# A nanobody against a nitrogen fixation protein

The binder covers a patch of β-strands and adjoining loops on a nitrogen fixation protein from Alphaproteobacteria. This surface mixes exposed backbone, charged side chains and proline rings.

Target sequence: MRIAVTSQNFRTVTGHAGKTRRFLLYEVGADGEPNETGRLDLPKDMTVHSASPDAPHPLDDCDCIVTGSCGEGFPRKMARRHISVYVTDLTDPAAAVRAAASGRTTH

Starting nanobody: QVQLQESGGGLVQAGGSLRLSCAVSGITISDYSMYWYRQAPGKQRELVAIIMIGDRTFYADSAKGRFTISRDNTKNTVYLQMDNLKPEDTAVYYCNAIRGGDDYWGQGTQVTVSS

Predicted structure:
């Protein structure tokens, strides 16, 4: 399971998922443990807000996006790409990823 | 200081292959998302490929299945292997490095694919 976390500082969960350029990339295997596998700095014109909804996107490889906040249309945009959205007030990325992967809902 | 130097472009017949190189100094490429863009005459610059921190890759539709982005951290160099080239691949190809507020570009290398 591949999960991207919006993170402007690469240390904590941040918000504004549609306009964020920076993501921590995690994989969660059969053991349920989140492993940071990479980081993504999107080009300025490829934020979800700016990108064409029908064009391939670097985030398309992910099953889920974890974020502190997003606009009302963001979950719908991600659903068209088969990406779920998990909104959380957790600030630790690994904890937030673990919560999202377990199917728990937080707010 | 930071320099991105593309090379390996040239003239090739349709169906042929080229390998572009982007030699980088002043930064360590493993700390950056590295990009290839291209710009054909009279057209907007378009994304071709990304290699992310952690070595995940992404390809634009025009490149998928034909082009491969890679890097060699010991040479601090990014590559674009281009196979089965078509006339519509004719463009100046640019290397780009992004990390947060850092956004570095090379000067480009010309690729010309004859029919």
């Amino acid at each position: 399971m591949r999960i991207a976390v919006t993170s402007q500082n690469f240390r904590t969960v941040t918000g504004h998922a549609g306009k964020t350029r920076r993501f921590l990339l995690y994989e969660v295997g059969a053991d349920g443990e989140p492993n940071e596998t990479g980081r993504l700095d999107l080009p300025k014109d490829m934020t979800v807000h700016s990108a064409s909804p029908d064009a391939p996107h670097p985030l398309d490889d992910c099953d889920c996006i974890v974020t502190g906040s997003c606009g009302e249309g963001f979950p719908r945009k991600m659903a068209r790409r088969h990406i779920s959205v998990y909104v959380t007030d957790l600030t630790d990325p690994a904890a937030a990823v673990r919560a999202a992967a377990s199917g728990r809902t937080t707010h | 200081q930071v320099q991105l130097q593309e090379s390996g472009g040239g003239l090739v017949q349709a169906g042929g292959s080229l390998r572009l190189s982007c030699a980088v100094s002043g930064i360590t490429i493993s700390d950056y998302s590295m990009y290839w863009y291209r710009q054909a005459p009279g057209k907007q610059r378009e994304l071709v490929a990304i290699i992310m921190i952690g070595d995940r890759t992404f390809y634009a539709d025009s490149a998928k299945g034909r082009f491969t982005i890679s890097r060699d951290n010991t040479k601090n160099t990014v590559y674009l292997q281009m196979d089965n080239l078509k006339p519509e691949d004719t463009a100046v190809y640019y290397c780009n490095a992004i990390r947060g507020g850092d956004d570095y570009w090379g000067q480009g290398t010309q690729v010309t694919v004859s029919s």

Numbering runs sequentially along each chain and follows no antibody scheme. The nanobody's CDR1, CDR2 and CDR3 loops all hydrogen-bond to the target around Arg39 and Asp41. CDR2 also reaches the target's Pro56, His57 and Pro58, while the framework meets its Met46 and Pro56.

All structures and effects on binding described here come from computation, not experiment. Each candidate carries substitutions in the nanobody and is compared with the working design, the best one so far.

## 1. S33D and D102E

This pair is predicted to be strongly deleterious. The binder's Ser33, in CDR1, hydrogen-bonds to the backbone of target Asp41, whereas its Asp102, in CDR3, makes no lasting contact. The candidate has no reliable docked structure. A carboxylate at position 33 might be repelled by Asp41, but the two substitutions cannot be separated here. Neither is kept.

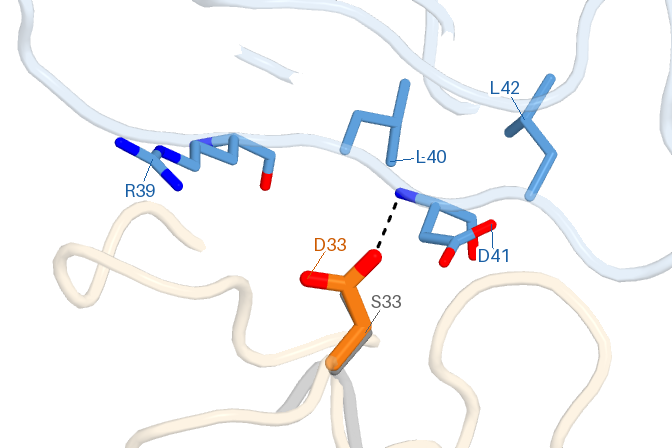
S33D beside target Arg39, Leu40, Asp41 and Leu42, with the old side chain gray, the new one orange and target residues blue. Only one of the repeated predictions is pictured each time, with dashes for its possible hydrogen bonds; a bond that most other predictions lack is treated as absent in the text.

## 2. F58I

Predicted affinity falls sharply with F58I. In CDR2, the binder's Phe58 lies against target Pro56, His57 and Pro58, and flat aromatic rings generally stack well on proline. With isoleucine, the nanobody cannot be placed with confidence, perhaps because a short, β-branched side chain covers this loop poorly. Phe58 stays.

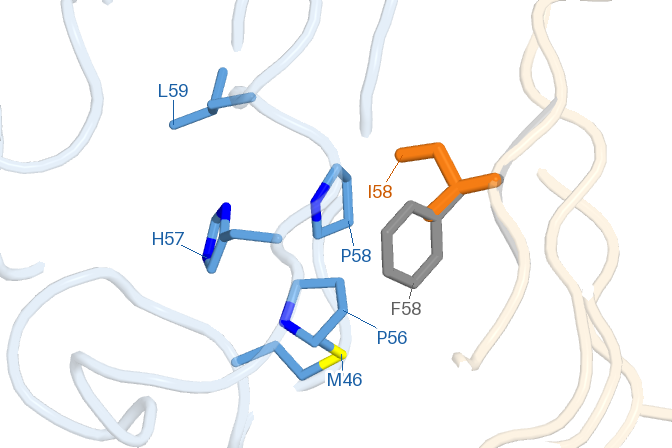
F58I laid onto the earlier design's pose, near target Met46, Pro56, His57 and Pro58.

## 3. I98L

I98L is predicted to be beneficial. The binder's Ile98, in CDR3, touches target Asp41 and Pro43, while leucine retains only the Asp41 contact. The contacts therefore do not explain the gain, although moving the branch point away from the backbone may ease the fit. This candidate becomes the working design.

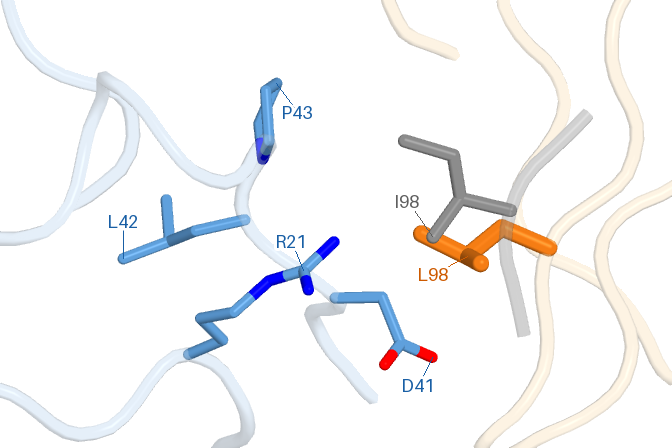
I98L near target Arg21, Asp41, Leu42 and Pro43.

## 4. F58I

With Leu98 present, F58I is again expected to give a much weaker binder. Phe58 now spans target Met46, Pro56, His57 and Pro58. Isoleucine holds on to Pro58 and reaches target Asp61 but loses the rest, and the binder's own Asp61 leaves target Pro56.

Elsewhere, binder Ile50 and Met52 gain contacts with target Pro58 and Leu25, respectively, and binder Arg56 hydrogen-bonds to target Thr37. These apparently fail to compensate, and the substitution is dropped.

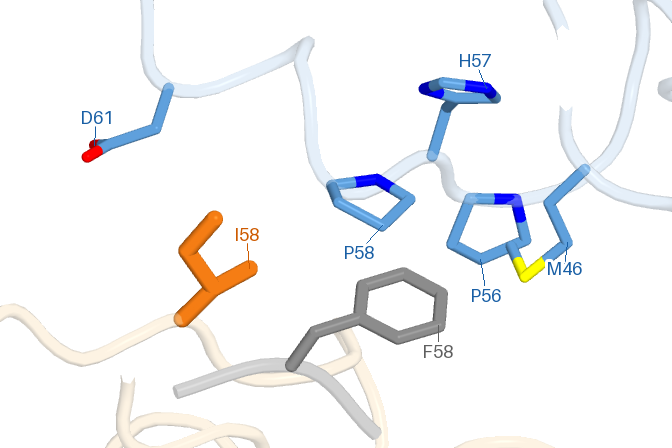
F58I among target Met46, Pro56, His57, Pro58 and Asp61.

## 5. F58L and G101N

Together, these substitutions are predicted to be neutral. Leu58 touches target Pro58 and Asp61, giving up Met46, Pro56 and His57. In CDR3, Gly101 grazes target Arg22, whereas asparagine brushes Arg21 and Lys44. Binder Ser33 gains a hydrogen bond to the target's Asp41 backbone, and Ile50, Met52 and Asp61 of the binder change contacts as in candidate 4.

Leucine and isoleucine at 58 thus touch the same residues with very different outcomes. Leucine's shape may fit better, or Asn101 may offset a loss. The working design is unchanged.

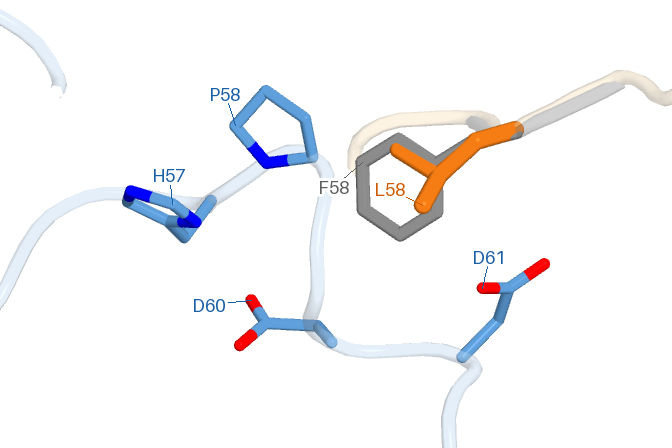
F58L near target His57, Pro58, Asp60 and Asp61, with the old binder laid onto the new pose.

## 6. L98Q

Predicted affinity holds steady with L98Q. Leucine rests against target Asp41, while glutamine instead hydrogen-bonds to target Arg21. One interaction seems to pay for the other, suggesting that position 98 need not be hydrophobic. Leu98 is retained.

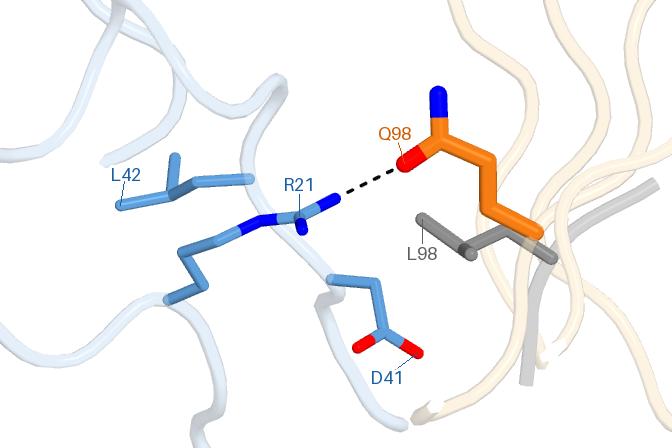
L98Q beside target Arg21, Asp41 and Leu42.

## 7. F58D and L98I

This candidate is expected to be a far weaker binder. It removes the ring covering target Met46 and Pro56 to Pro58, and it replaces the leucine beside target Asp41 with the original isoleucine. No dependable binding mode emerges. Aspartate is probably costly to bury against prolines, but the reversal at 98 may contribute too. Both are discarded.

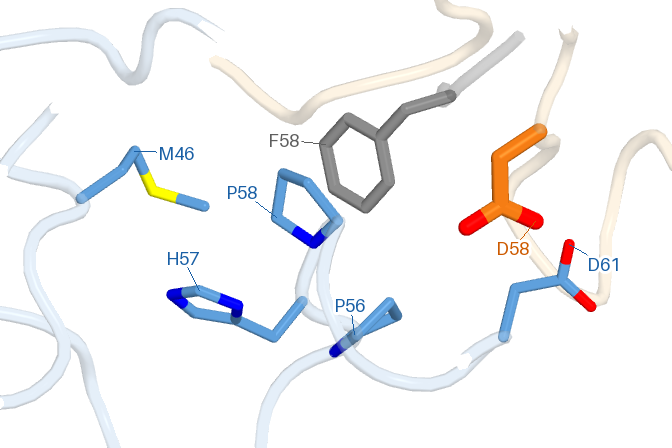
F58D near target Met46, Pro56, His57, Pro58 and Asp61.

## 8. I53V and R99S

Predicted affinity rises with this pair. In CDR2, valine does what Ile53 does, forming a main-chain hydrogen bond with the backbone of target Arg39 and nestling against that residue. In CDR3, serine only skims target Asp41, like the arginine it replaces. These unchanged contacts neither explain the gain nor assign it to one substitution. Both enter the working design.

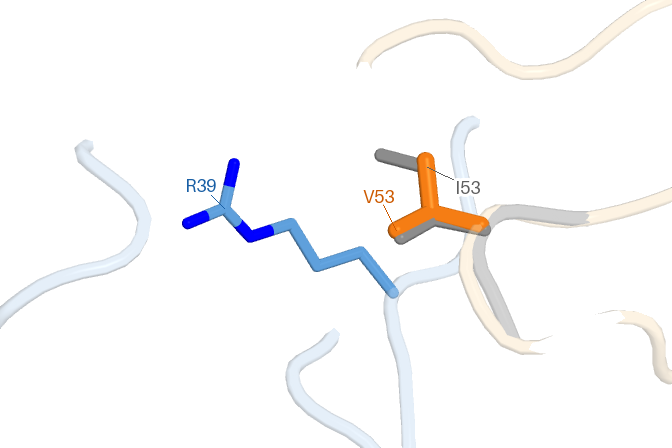
I53V beside target Arg39.

## 9. Y35F

Y35F is predicted to be beneficial. The binder's Tyr35, in CDR1, hydrogen-bonds to the backbone of target Asp41 and lies against Pro43. Phenylalanine keeps the proline contact without the hydrogen bond, and binder Ile50 loses a contact with Pro43. A buried hydroxyl must give up its bonds to water, so this one may cost more than it returns. Phe35 is carried forward.

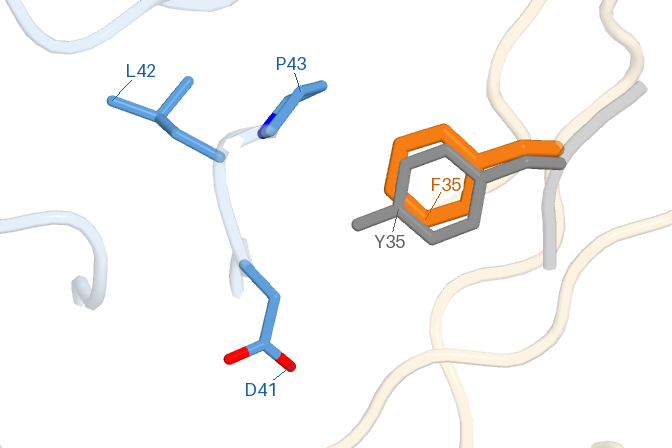
Y35F beside target Asp41, Leu42 and Pro43.

## 10. I50Y

A steep fall in predicted affinity follows I50Y. The binder's Ile50, in CDR2, makes only light contact with target Pro58, and the tyrosine candidate has no trustworthy placement. Light contact need not mean spare room: the larger ring may crowd the interface. Ile50 remains.

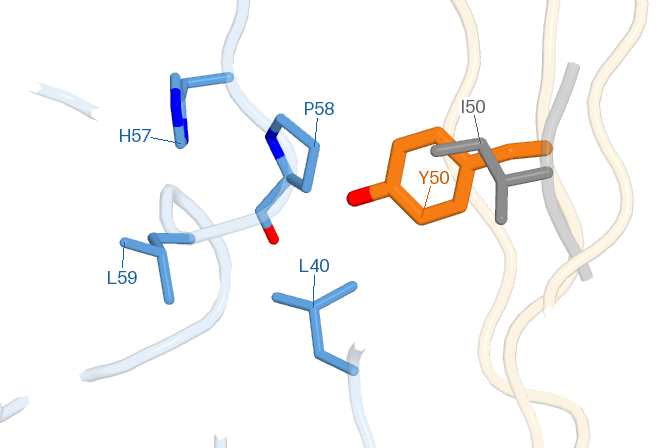
I50Y near target Leu40, His57, Pro58 and Leu59.

## 11. S33T

S33T is predicted to be neutral. In the current working design, Ser33 only brushes target Arg39, Leu40 and Asp41. Threonine forms a hydrogen bond to the Asp41 backbone, perhaps because its methyl group helps orient the hydroxyl. The bond brings no clear benefit here, so Ser33 stays.

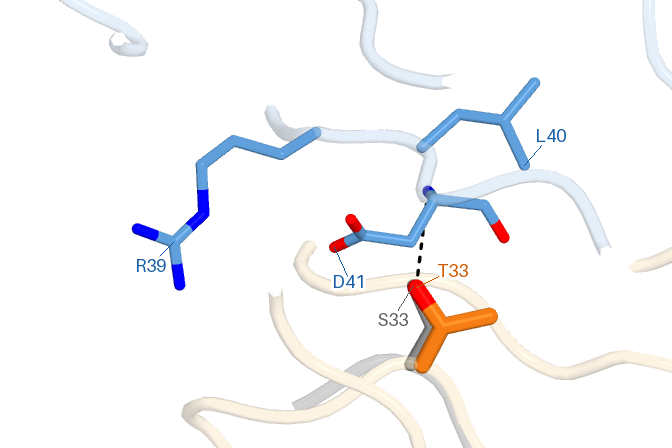
S33T beside target Arg39, Leu40 and Asp41.

## 12. S99R

Restoring arginine with S99R leaves predicted affinity about level. Serine lightly touches target Arg39 and Asp41, arginine grazes only Asp41, and a hydrogen bond from the backbone of binder Asp31 to target Arg39 disappears. The substitution is not adopted. Its neutrality suggests that I53V supplies the gain in candidate 8, although Phe35 has been added since.

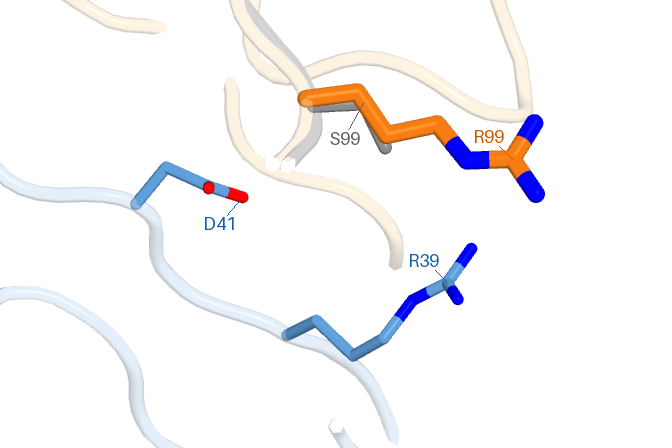
S99R near target Arg39 and Asp41.

## 13. S33T and S99R

Combined, these substitutions are expected to make a stronger binder. Thr33 replaces serine's glancing contacts with a hydrogen bond to the target's Asp41 backbone. Arg99 remains marginal to Asp41, and binder Asp31 again loses its bond to target Arg39.

The contacts simply repeat those of the single substitutions, so they do not explain the gain. Two effects too small to register separately may add up. Both substitutions join the working design.

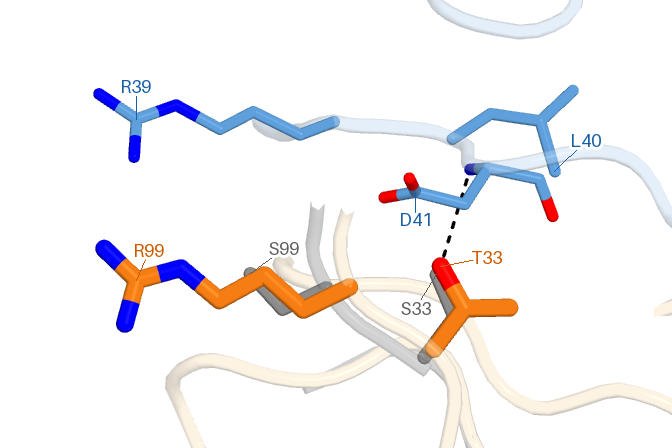
S33T and S99R near target Arg39, Leu40 and Asp41.

## 14. D102E

On its own, D102E is predicted to be severely deleterious. Neither aspartate nor glutamate at this CDR3 position stays in contact with the target, so the interface offers no explanation. The extra methylene might disturb the loop's shape. Asp102 is kept, and the result cautions against attributing the loss in candidate 1 to S33D alone.

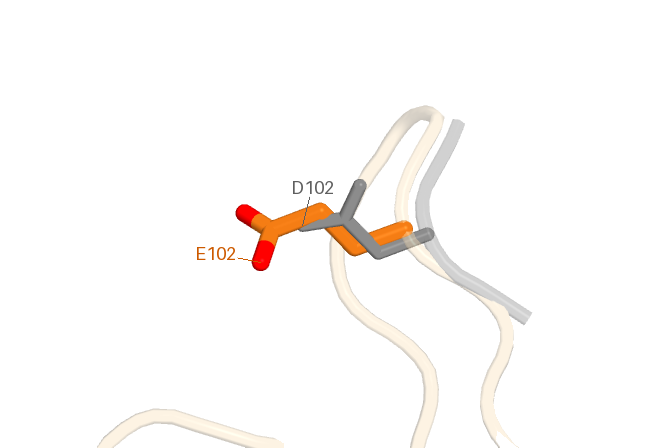
D102E, with no target residue close enough to be drawn.

## 15. V53L

Predicted affinity drops greatly with V53L. Val53 sits against target Arg39 and pairs with its backbone, whereas the leucine candidate yields no credible complex. Valine and isoleucine are both β-branched and favor an extended backbone, which may support this pairing in a way leucine cannot. Val53 stays.

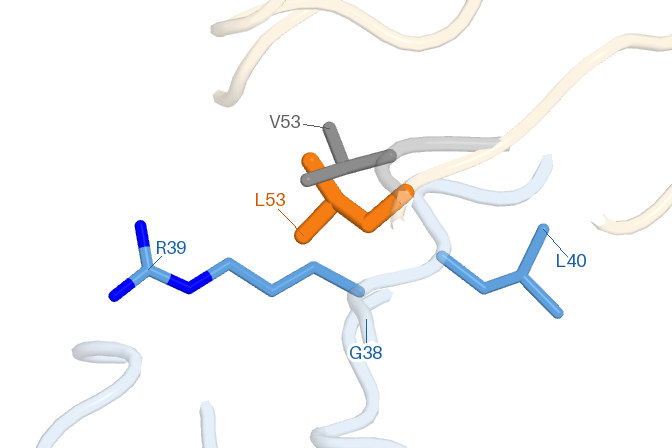
V53L laid onto the earlier design's pose, beside target Gly38, Arg39 and Leu40.

## 16. L98A and R99L

This pair is expected to weaken binding greatly. Beforehand, Leu98 leans on target Asp41 and Arg99 grazes it; afterwards, the binder's position is uncertain. Alanine may be too short to stand in for leucine or glutamine, or position 99 may need a polar residue such as serine or arginine. Neither substitution is tested alone, and neither is kept.

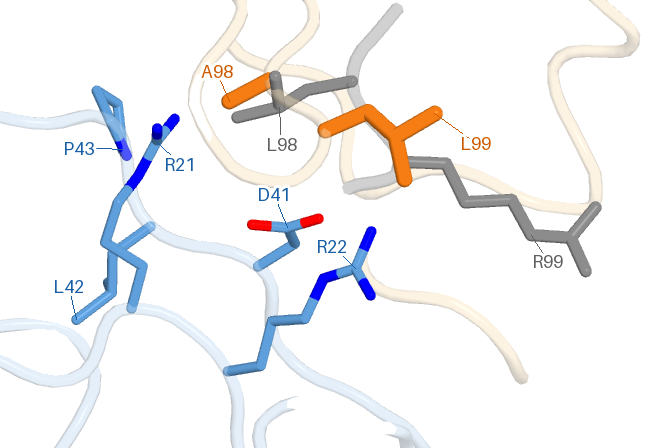
L98A and R99L near target Arg21, Arg22, Asp41 and Pro43.

## 17. G54N and G100E

These substitutions are predicted to be highly deleterious. Gly54, in CDR2, skims target Thr37 and Gly38, while the backbone of Gly100, in CDR3, hydrogen-bonds to target Asp41. The candidate cannot be docked reliably. Either new side chain might obstruct a close approach, and glutamate also brings negative charge toward Asp41. Both glycines are retained.

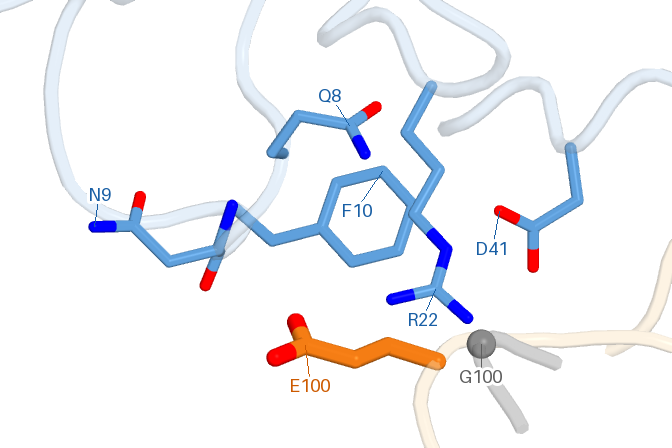
G100E near target Gln8, Asn9, Phe10, Arg22 and Asp41.

## 18. G101E

Predicted affinity rises with G101E. Gly101 lightly touches target Arg22, while glutamate has no persistent partner, so direct contacts do not account for the gain. Longer-range attraction to target Arg21 and Arg22, or a less flexible CDR3, could contribute. The substitution is kept.

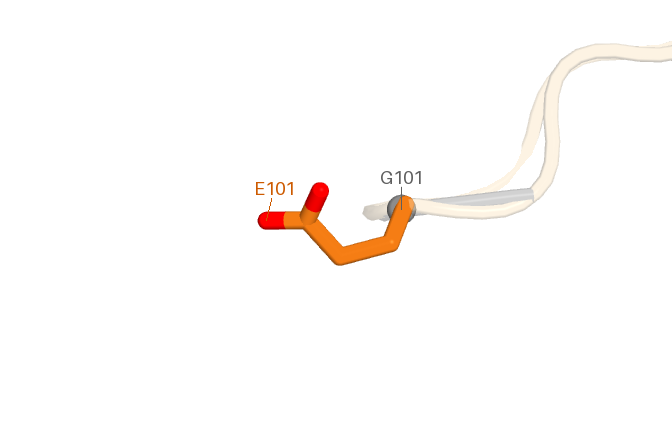
G101E, with no target residue close enough to be drawn.

## What this target wants from a binder

Candidate 18 is the best design overall, carrying S33T, Y35F, I53V, I98L and G101E, with position 99 back at arginine. It is expected to be a much stronger binder than the starting nanobody, and its interface is modelled with confidence.

Final nanobody: QVQLQESGGGLVQAGGSLRLSCAVSGITISDYTMFWYRQAPGKQRELVAIIMVGDRTFYADSAKGRFTISRDNTKNTVYLQMDNLKPEDTAVYYCNALRGEDDYWGQGTQVTVSS

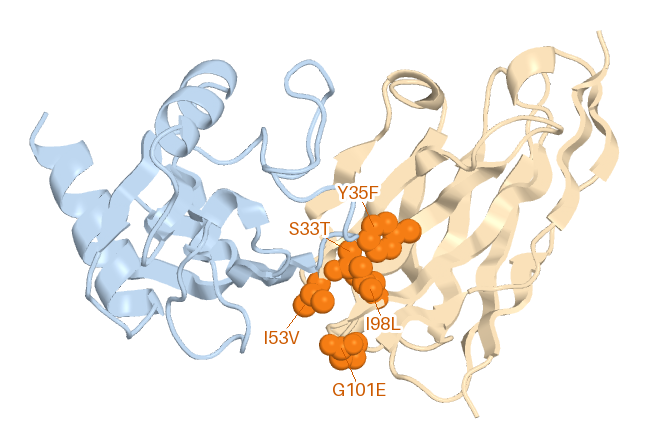
The final complex, with the target pale blue, the binder pale orange and side chains that differ from the start shown as orange spheres.

Along the target's stretch from Arg39 to Pro43, the predictions favor a β-branched binder residue at 53, probably valine, against Arg39, and phenylalanine at 35 against Pro43. Target Asp41 engages the hydroxyl of binder Thr33, which helps when paired with Arg99, and the backbone of Gly100. Position 98 accepts leucine or glutamine, and glutamate is preferred to glycine at 101.

Over the target's proline-containing loop, the predictions favor keeping binder Phe58 and Ile50, although leucine at 58 is tolerated alongside Asn101. Binder Leu47, Met52, Arg56 and Asp61 complete the interface but are never varied. They meet target Met46, Leu40, Leu25 and Pro56, respectively, and Arg56 also forms a salt bridge with target Asp61 while lying near the like charge of target Arg2.

The predictions argue against isoleucine at 58, tyrosine at 50, leucine at 53 and glutamate at 102. Aspartate at 33 or 58, the L98A and R99L pair, and the G54N and G100E pair are also best avoided, though that evidence comes only from double substitutions.